# Substitutions in a minibinder against a YwqK family antitoxin

A tyrosine lay on one of the target's strands, with a phenylalanine from each helix of a 68-residue minibinder resting against it. The target was a Flavobacteriaceae antitoxin of the YwqK toxin-antitoxin family, possibly a single domain of it.

Target sequence: MKEVYIENNLVYKNATDEPFTGITQSKRKNGHLVYEEEYKNGVILSSNLYYNGKEIRVSNKTIYNPNKPLVLSKEIKYQLDGEIFETTTYNDDGIKILIEQFKNRKLTYSCQYLGKKKHGLQLGYGENGEKMTYRCEFINGKKNGTEYCLNDDGTETKKEYRNGKKIK

Starting binder: MKQPPPAKFELSLARIAEEAYPAFIRFARDFLDRFSDRFKIEDLNSPEGVAAFVRAVADSLEFTAIES

Predicted starting complex, target first:
Amino acid sequence: MKEVYIENNLVYKNATDEPFTGITQSKRKNGHLVYEEEYKNGVILSSNLYYNGKEIRVSNKTIYNPNKPLVLSKEIKYQLDGEIFETTTYNDDGIKILIEQFKNRKLTYSCQYLGKKKHGLQLGYGENGEKMTYRCEFINGKKNGTEYCLNDDGTETKKEYRNGKKIK
Amino acid sequence: MKQPPPAKFELSLARIAEEAYPAFIRFARDFLDRFSDRFKIEDLNSPEGVAAFVRAVADSLEFTAIES
């Protein structure tokens, strides 16, 4: 059965050729939900990928820019228990700008990007998310500025970089 | 397109792959682990392997659209 089709990055109803609003689901033959997409006026808004198993548990969620078809806005990864362990954030043009990671509902890592390259701050936190243990600055994928590390023994290490090269 | 379109799930995956290749590789890797008895990550190193994977995923799943 051909319920919908795609043309020029928009989804349409085969019966009417009008833009589709609703959800699409893809299931295994035994009925297990694998993948789901949400649409408004032919524009994809989000998609879910699910873990295997009898229970319905989201493993990955993708959120799209509602004003620019197929442009990514955010990606979210979940653990089996439903807790978020990683998010990726994109700017309005779909360029990656941030990755964050979580453990026990606390931020443990973040890194700023401009597309494929680190650009801005990379931060690490202790297991409880309460104390910064790592900080490093990047410009165009290369370390630039102070790299700070709080070592396991409580001592601090600071190194200086310019254009990816250690200078002290 | 001149040919009748395949199931929309297959078209959605193919479109994601074409326009968001790096995100598609990450998505495909995560999805491939759930189908590991049929595909390996090496199959995604060529356009033919990607096409075969997308086709196999679409053929293994039952697609529905629920209008709201």
């Amino acid at each position: 059965m051909k319920e919908v089709y795609i043309e020029n990055n928009l989804v349409y109803k085969n019966a009417t050729d009008e833009p589709f609003t609703g959800i699409t689901q893809s299931k295994r033959k035994n009925g297990h939900l694998v993948y789901e997409e949400e649409y408004k006026n032919g524009v994809i808004l989000s998609s879910n990928l699910y873990y295997n198993g009898k229970e319905i548990r989201v493993s990955n969620k993708t959120i799209y820019n509602p004003n620019k078809p197929l442009v990514l806005s955010k990606e979210i990864k979940y653990q089996l228990d439903g807790e978020i362990f990683e998010t990726t954030t994109y700017n309005d043009d779909g360029i990656k700008i941030l990755i964050e990671q979580f453990k026990n509902r606390k931020l443990t890592y973040s890194c700023q990007y401009l597309g494929k390259k680190k650009h801005g701050l990379q931060l690490g936190y202790g297991e409880n998310g309460e104390k910064m243990t790592y900080r490093c600055e990047f410009i165009n994928g290369k370390k630039n500025g102070t790299e700070y590390c709080l070592n396991d023994d409580g001592t601090e290490t600071k190194k200086e970089y310019r254009n990816g090269k250690k200078i002290k | 397109m001149k040919q009748p379109p395949p199931a929309k799930f297959e078209l959605s995956l193919a479109r994601i792959a074409e326009e968001a290749y790096p995100a598609f590789i990450r998505f495909a890797r995560d999805f491939l682990d759930r189908f590991s008895d049929r595909f390996k990550i090496e199959d995604l190193n060529s356009p033919e392997g990607v096409a075969a994977f997308v086709r196999a995923v679409a053929d293994s799943l039952e697609f529905t659209a629920i209008e709201s």

That tyrosine was target Y35. The binder also paired its terminal strand with target residues I23, Q25 and K27. All structures and effects described here were computed, and none was measured. Each mutant was compared with the parent sequence, meaning the best design up to that point.

## 1. E19H+F27V

The E19H+F27V mutant's predicted grip was about as tight as before. In helix 2, F27 had rested on target Y35 and L49, whereas the smaller valine met target V34 in a shifted pose. H19 made no lasting contact. Binder A23 moved against target Y35, perhaps compensating for the missing ring. The parent sequence was retained.

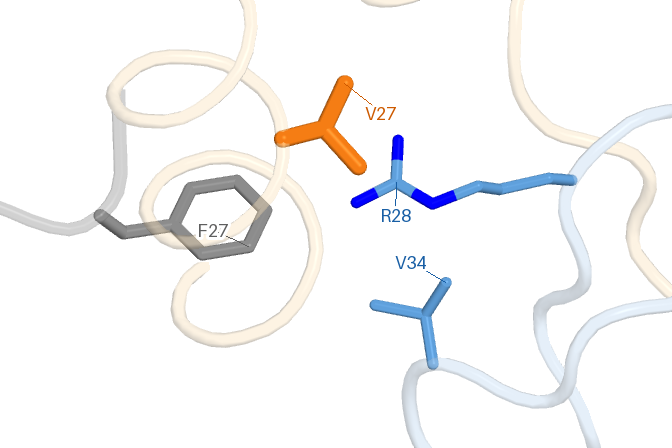
F27V near target R28 and V34, with the old binder laid onto the new pose, the old side chain gray, the new one orange and target residues blue. Each close-up shows one of several predicted models, with close polar atoms joined by dashes; some don't hold up in repeat predictions, and the text doesn't count them.

## 2. F9T+E19D

With F9T+E19D, the complex was expected to be about as stable as before, and neither substitution was kept. In helix 1, threonine gave up the packing of F9 against target S26 and Y35, while D19 lost only glancing contacts. The pose shifted, but the contacts did not explain why losing the ring was tolerated.

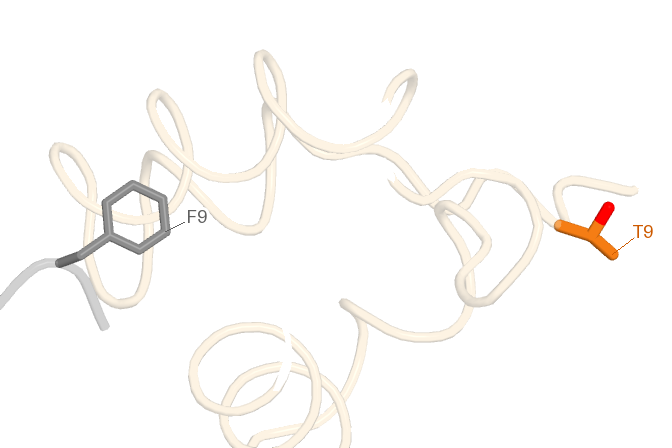
F9T, with the old binder laid onto the new pose and no target residue close enough to draw.

## 3. R34Y+F35E

The R34Y+F35E mutant was modelled as binding much like the parent sequence, which stayed in place. Binder R34 had touched target L49 and hydrogen-bonded to target S59 and the Y50 backbone. In a shifted pose, tyrosine lay against target R28 and N52, possibly an even exchange. Neither residue at binder position 35 engaged the target steadily.

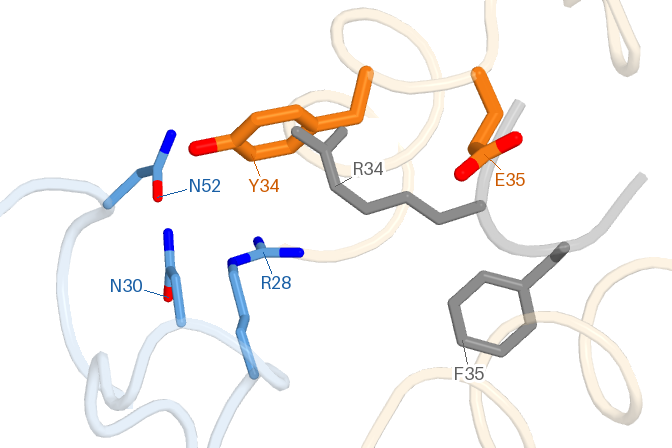
R34Y+F35E near target R28, N30 and N52, with the old binder laid onto the new pose.

## 4. K8H

In the model, K8H appeared to leave the binder far better at binding, and this mutant became the parent sequence. The helix 1 lysine had lain against target V4 and Y5. As the pose shifted, histidine settled among target I6, Y39 and L70 and hydrogen-bonded to Y39. A compact ring with polar nitrogens plausibly suited this hydrophobic patch and its hydroxyl group. Binder Q3 also gained a backbone hydrogen bond with target I6, while binder S12 and L13 met target Y35 and L49, respectively.

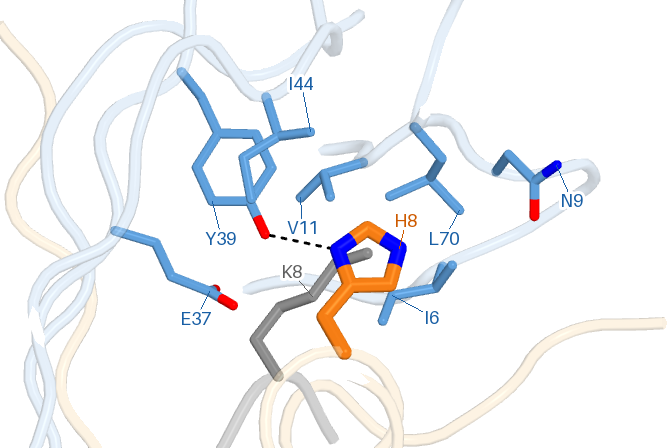
K8H near target I6, Y39 and L70, with the old binder laid onto the new pose.

## 5. F9Y

The F9Y mutant's computed grip was far looser, and it was discarded. Both rings leaned on target Y35. Several contacts formed elsewhere, but the backbone bond between binder Q3 and target I6 disappeared. The added hydroxyl may have disturbed the binder's seating, although local contacts did not explain so large a loss.

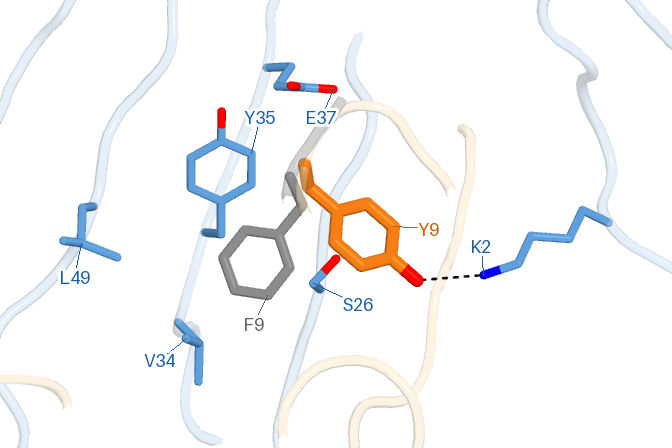
F9Y near target S26, V34 and Y35.

## 6. M1S+H8R+F31H

Once the binder acquired M1S+H8R+F31H, the complex was predicted to be far less stable, so all three were dropped. Arginine kept the partners of H8, including the hydrogen bond to target Y39. Binder S1 had no steady partner, and H31 replaced packing on target R28 with a hydrogen bond. Binder Q3 and D30 lost their bonds to target I6 and N52, respectively. No single substitution could be blamed.

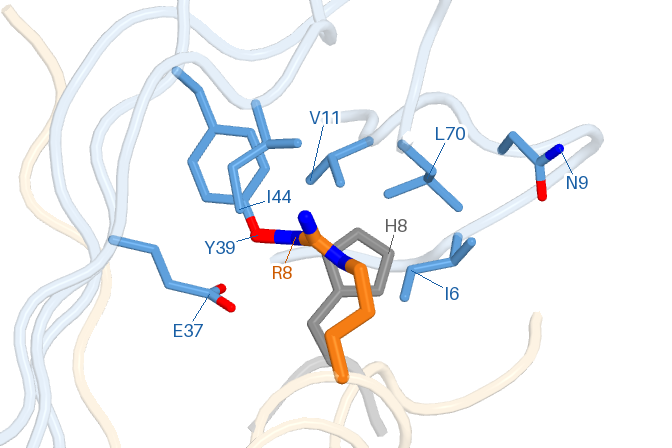
H8R near target I6, Y39 and L70.

## 7. E19W+F31D

The E19W+F31D mutant was a weaker predicted binder than the parent sequence and was set aside. W19 lay against target E75, and D31 traded packing for a salt bridge with target R28. Meanwhile, binder R15 lost its hydrogen bond to target T62 and its salt bridge with target E75. The bulky indole may have displaced that arginine.

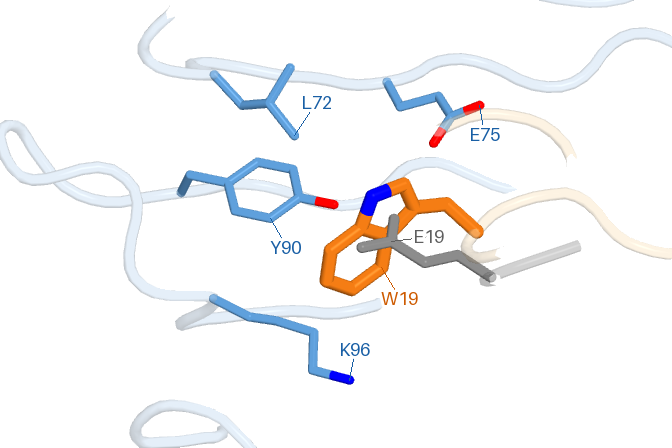
E19W near target L72, E75 and Y90.

## 8. H8F+R34E

H8F+R34E appeared to improve binding in the model, and both were carried forward. Phenylalanine lost the hydrogen bond to target Y39 but occupied the same patch and also reached target N9. In helix 2, R34 had been close to the positive charges of target R28 and K29, whereas glutamate formed a salt bridge with R28. Turning repulsion into attraction was a plausible source of the gain, though it was not isolated here.

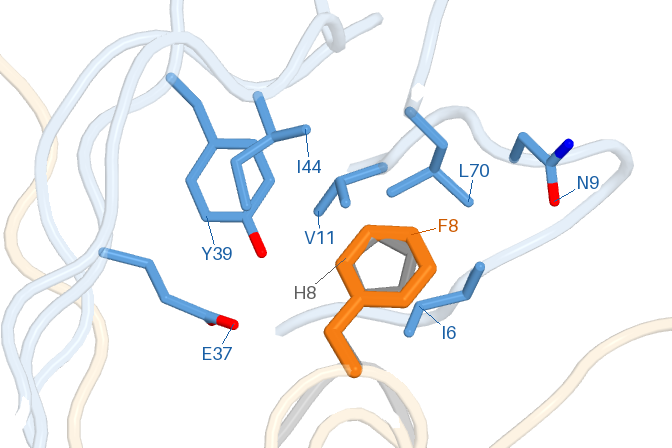
H8F near target I6, N9, Y39 and L70.

## 9. Q3E+E34S

The Q3E+E34S mutant's predicted hold was looser, and the parent sequence stood. Binder position 3 kept its backbone bond with target I6, but the short, neutral S34 lost the salt bridge to target R28. This suggested that the charge pair mattered, although a cost from Q3E could not be excluded.

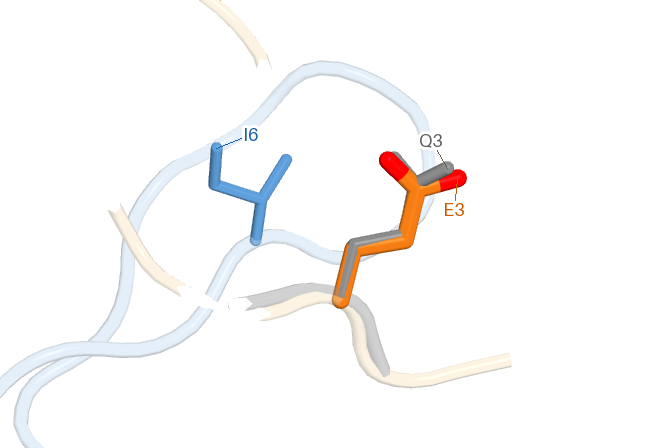
Q3E beside target I6.

## 10. R15K

With R15K, the complex was expected to be far less stable, and arginine was retained. Lysine still touched target L72 but lost both the salt bridge with target E75 and the hydrogen bond to target T62. Positive charge alone seemed insufficient, probably because lysine lacks arginine's reach and its broad array of hydrogen-bond donors.

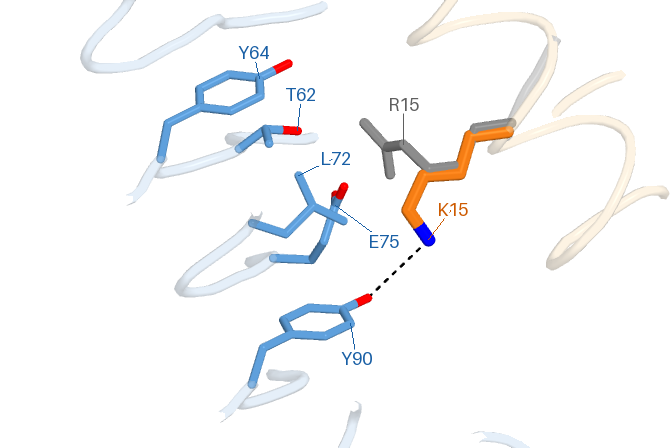
R15K near target T62, L72 and E75.

## 11. S12Q+A20D+F63V

The S12Q+A20D+F63V mutant was computed to be a stronger binder and became the parent sequence. Where S12 had touched target Y35, the longer glutamine hydrogen-bonded to target Y64. D20, in the loop between the helices, formed a salt bridge with target K77. In the binder's strand, V63 gave up the packing of F63 on target V4 and T24, and binder R15 and D30 each lost a hydrogen bond. The new polar contacts may have outweighed these losses, but their shares were unresolved.

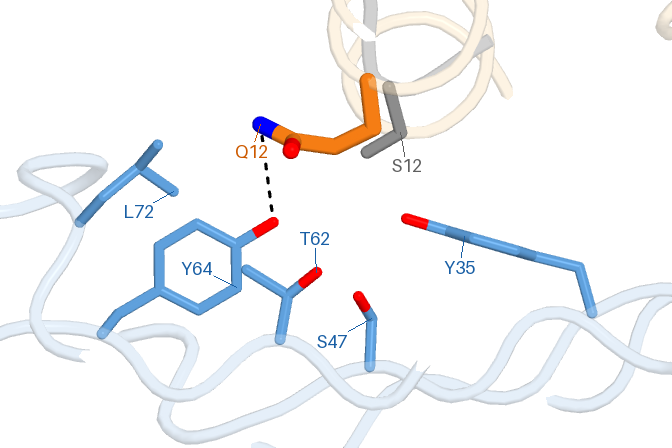
S12Q near target Y35 and Y64.

## 12. R15Y

In the model, R15Y appeared to leave the binder worse at binding, and it was not kept. Tyrosine preserved contact with target L72 and hydrogen-bonded to target Y90, but could not form the salt bridge with target E75. Lysine had lost the same bridge, which pointed to it as an important part of arginine's contribution.

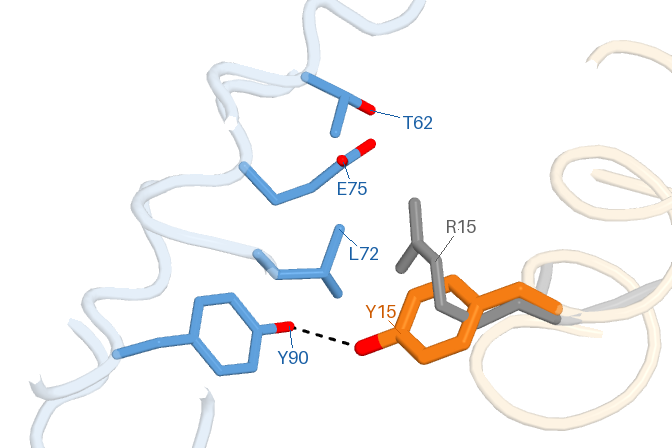
R15Y near target L72, E75 and Y90.

## 13. P6T+F8H

The P6T+F8H mutant's predicted grip was tighter, and both substitutions entered the parent sequence. Histidine gave up contact with target N9 and I44 but restored the hydrogen bond to target Y39. T6 only grazed target S26, where proline had made no steady contact, and binder Q3 gained packing on target I6. Either the restored bond or a less constrained backbone early in helix 1 could have helped.

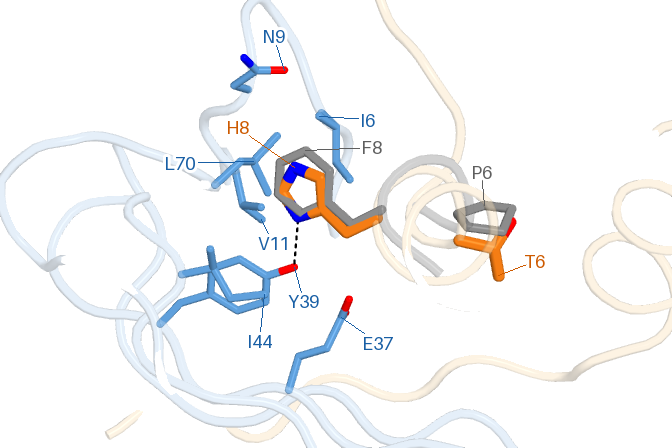
P6T+F8H, with target I6, Y39 and L70.

## 14. E62D

With E62D, the modelled complex was about as stable as before, so glutamate stayed. The shorter aspartate lost contact with target K29 but kept the backbone hydrogen bond with target K27. This strand position appeared to work mainly through its backbone.

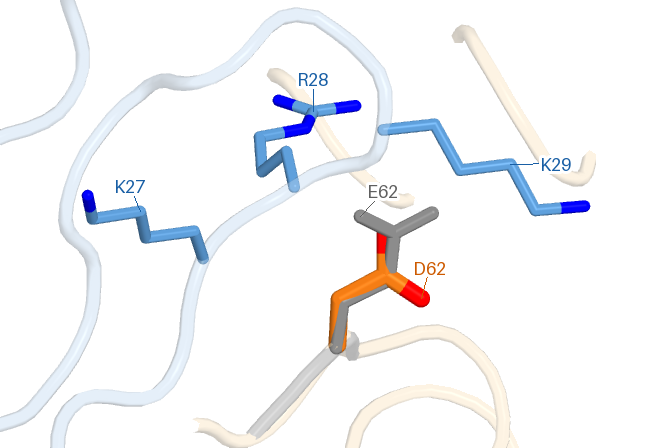
E62D near target K27, R28 and K29.

## 15. P5W+A65K

The P5W+A65K mutant was predicted to bind more weakly than the parent sequence and was dropped. Tryptophan lay on target M1 and Y35, whereas proline had touched target K2. K65 exchanged a backbone hydrogen bond to target E3 for a salt bridge. Despite other new contacts, binder H8 lost its bond to target Y39 and binder Q3 its packing on target I6, suggesting that added bulk unsettled this region.

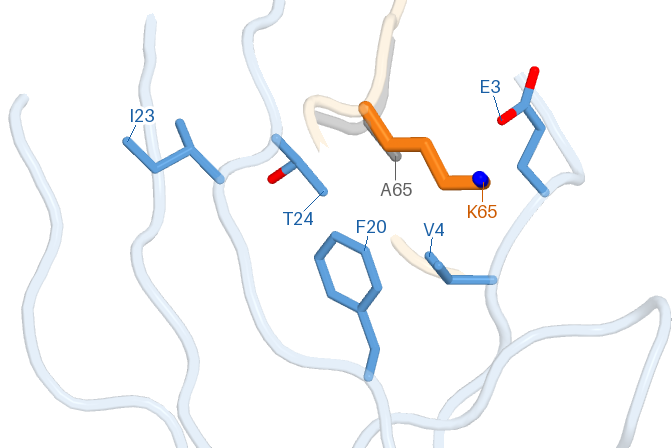
A65K near target E3 and F20.

## 16. A7L

In the model, A7L appeared to leave binding about the same, and it was not adopted. Leucine rested on target I6, which alanine had only brushed, and binder H8 and L13 reached target I44 and L49, respectively. The contacts did not explain why this extra packing brought no clear benefit.

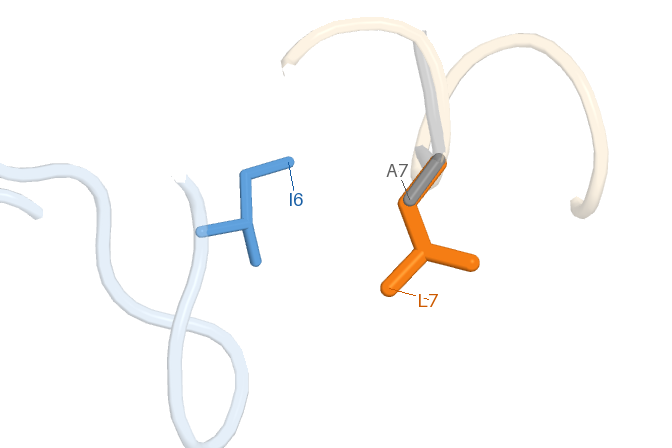
A7L beside target I6.

## What the target wanted from a binder

The best design came from mutant 13 and carried P6T+K8H+S12Q+A20D+R34E+F63V. It was predicted to bind far better than the start, with a confidently modelled interface.

Final binder: MKQPPTAHFELQLARIAEEDYPAFIRFARDFLDEFSDRFKIEDLNSPEGVAAFVRAVADSLEVTAIES

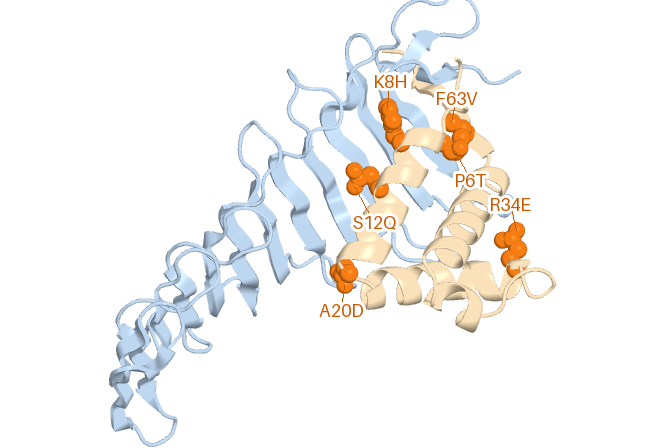
The final complex, with the target pale blue, the binder pale orange and side chains differing from the start as orange spheres.

The predictions most clearly favored three residues in helix 1: histidine at position 8 against target I6, Y39 and L70, phenylalanine at 9 against target V34 and Y35, and arginine at 15 paired with target E75. Support for glutamine at 12, and for acidic residues at 20 and 34 facing target K77 and R28, came only from combined substitutions. The favored design also kept binder F27 and F31 against target V34, along with backbone pairing through binder Q3 and the terminal strand.

The predictions disfavored tyrosine at binder position 9 and either lysine or tyrosine at 15, as well as the combinations that placed tryptophan at 5 or 19. They did not reward added contacts in mutants that lost the established bonds to target I6, Y39 or E75.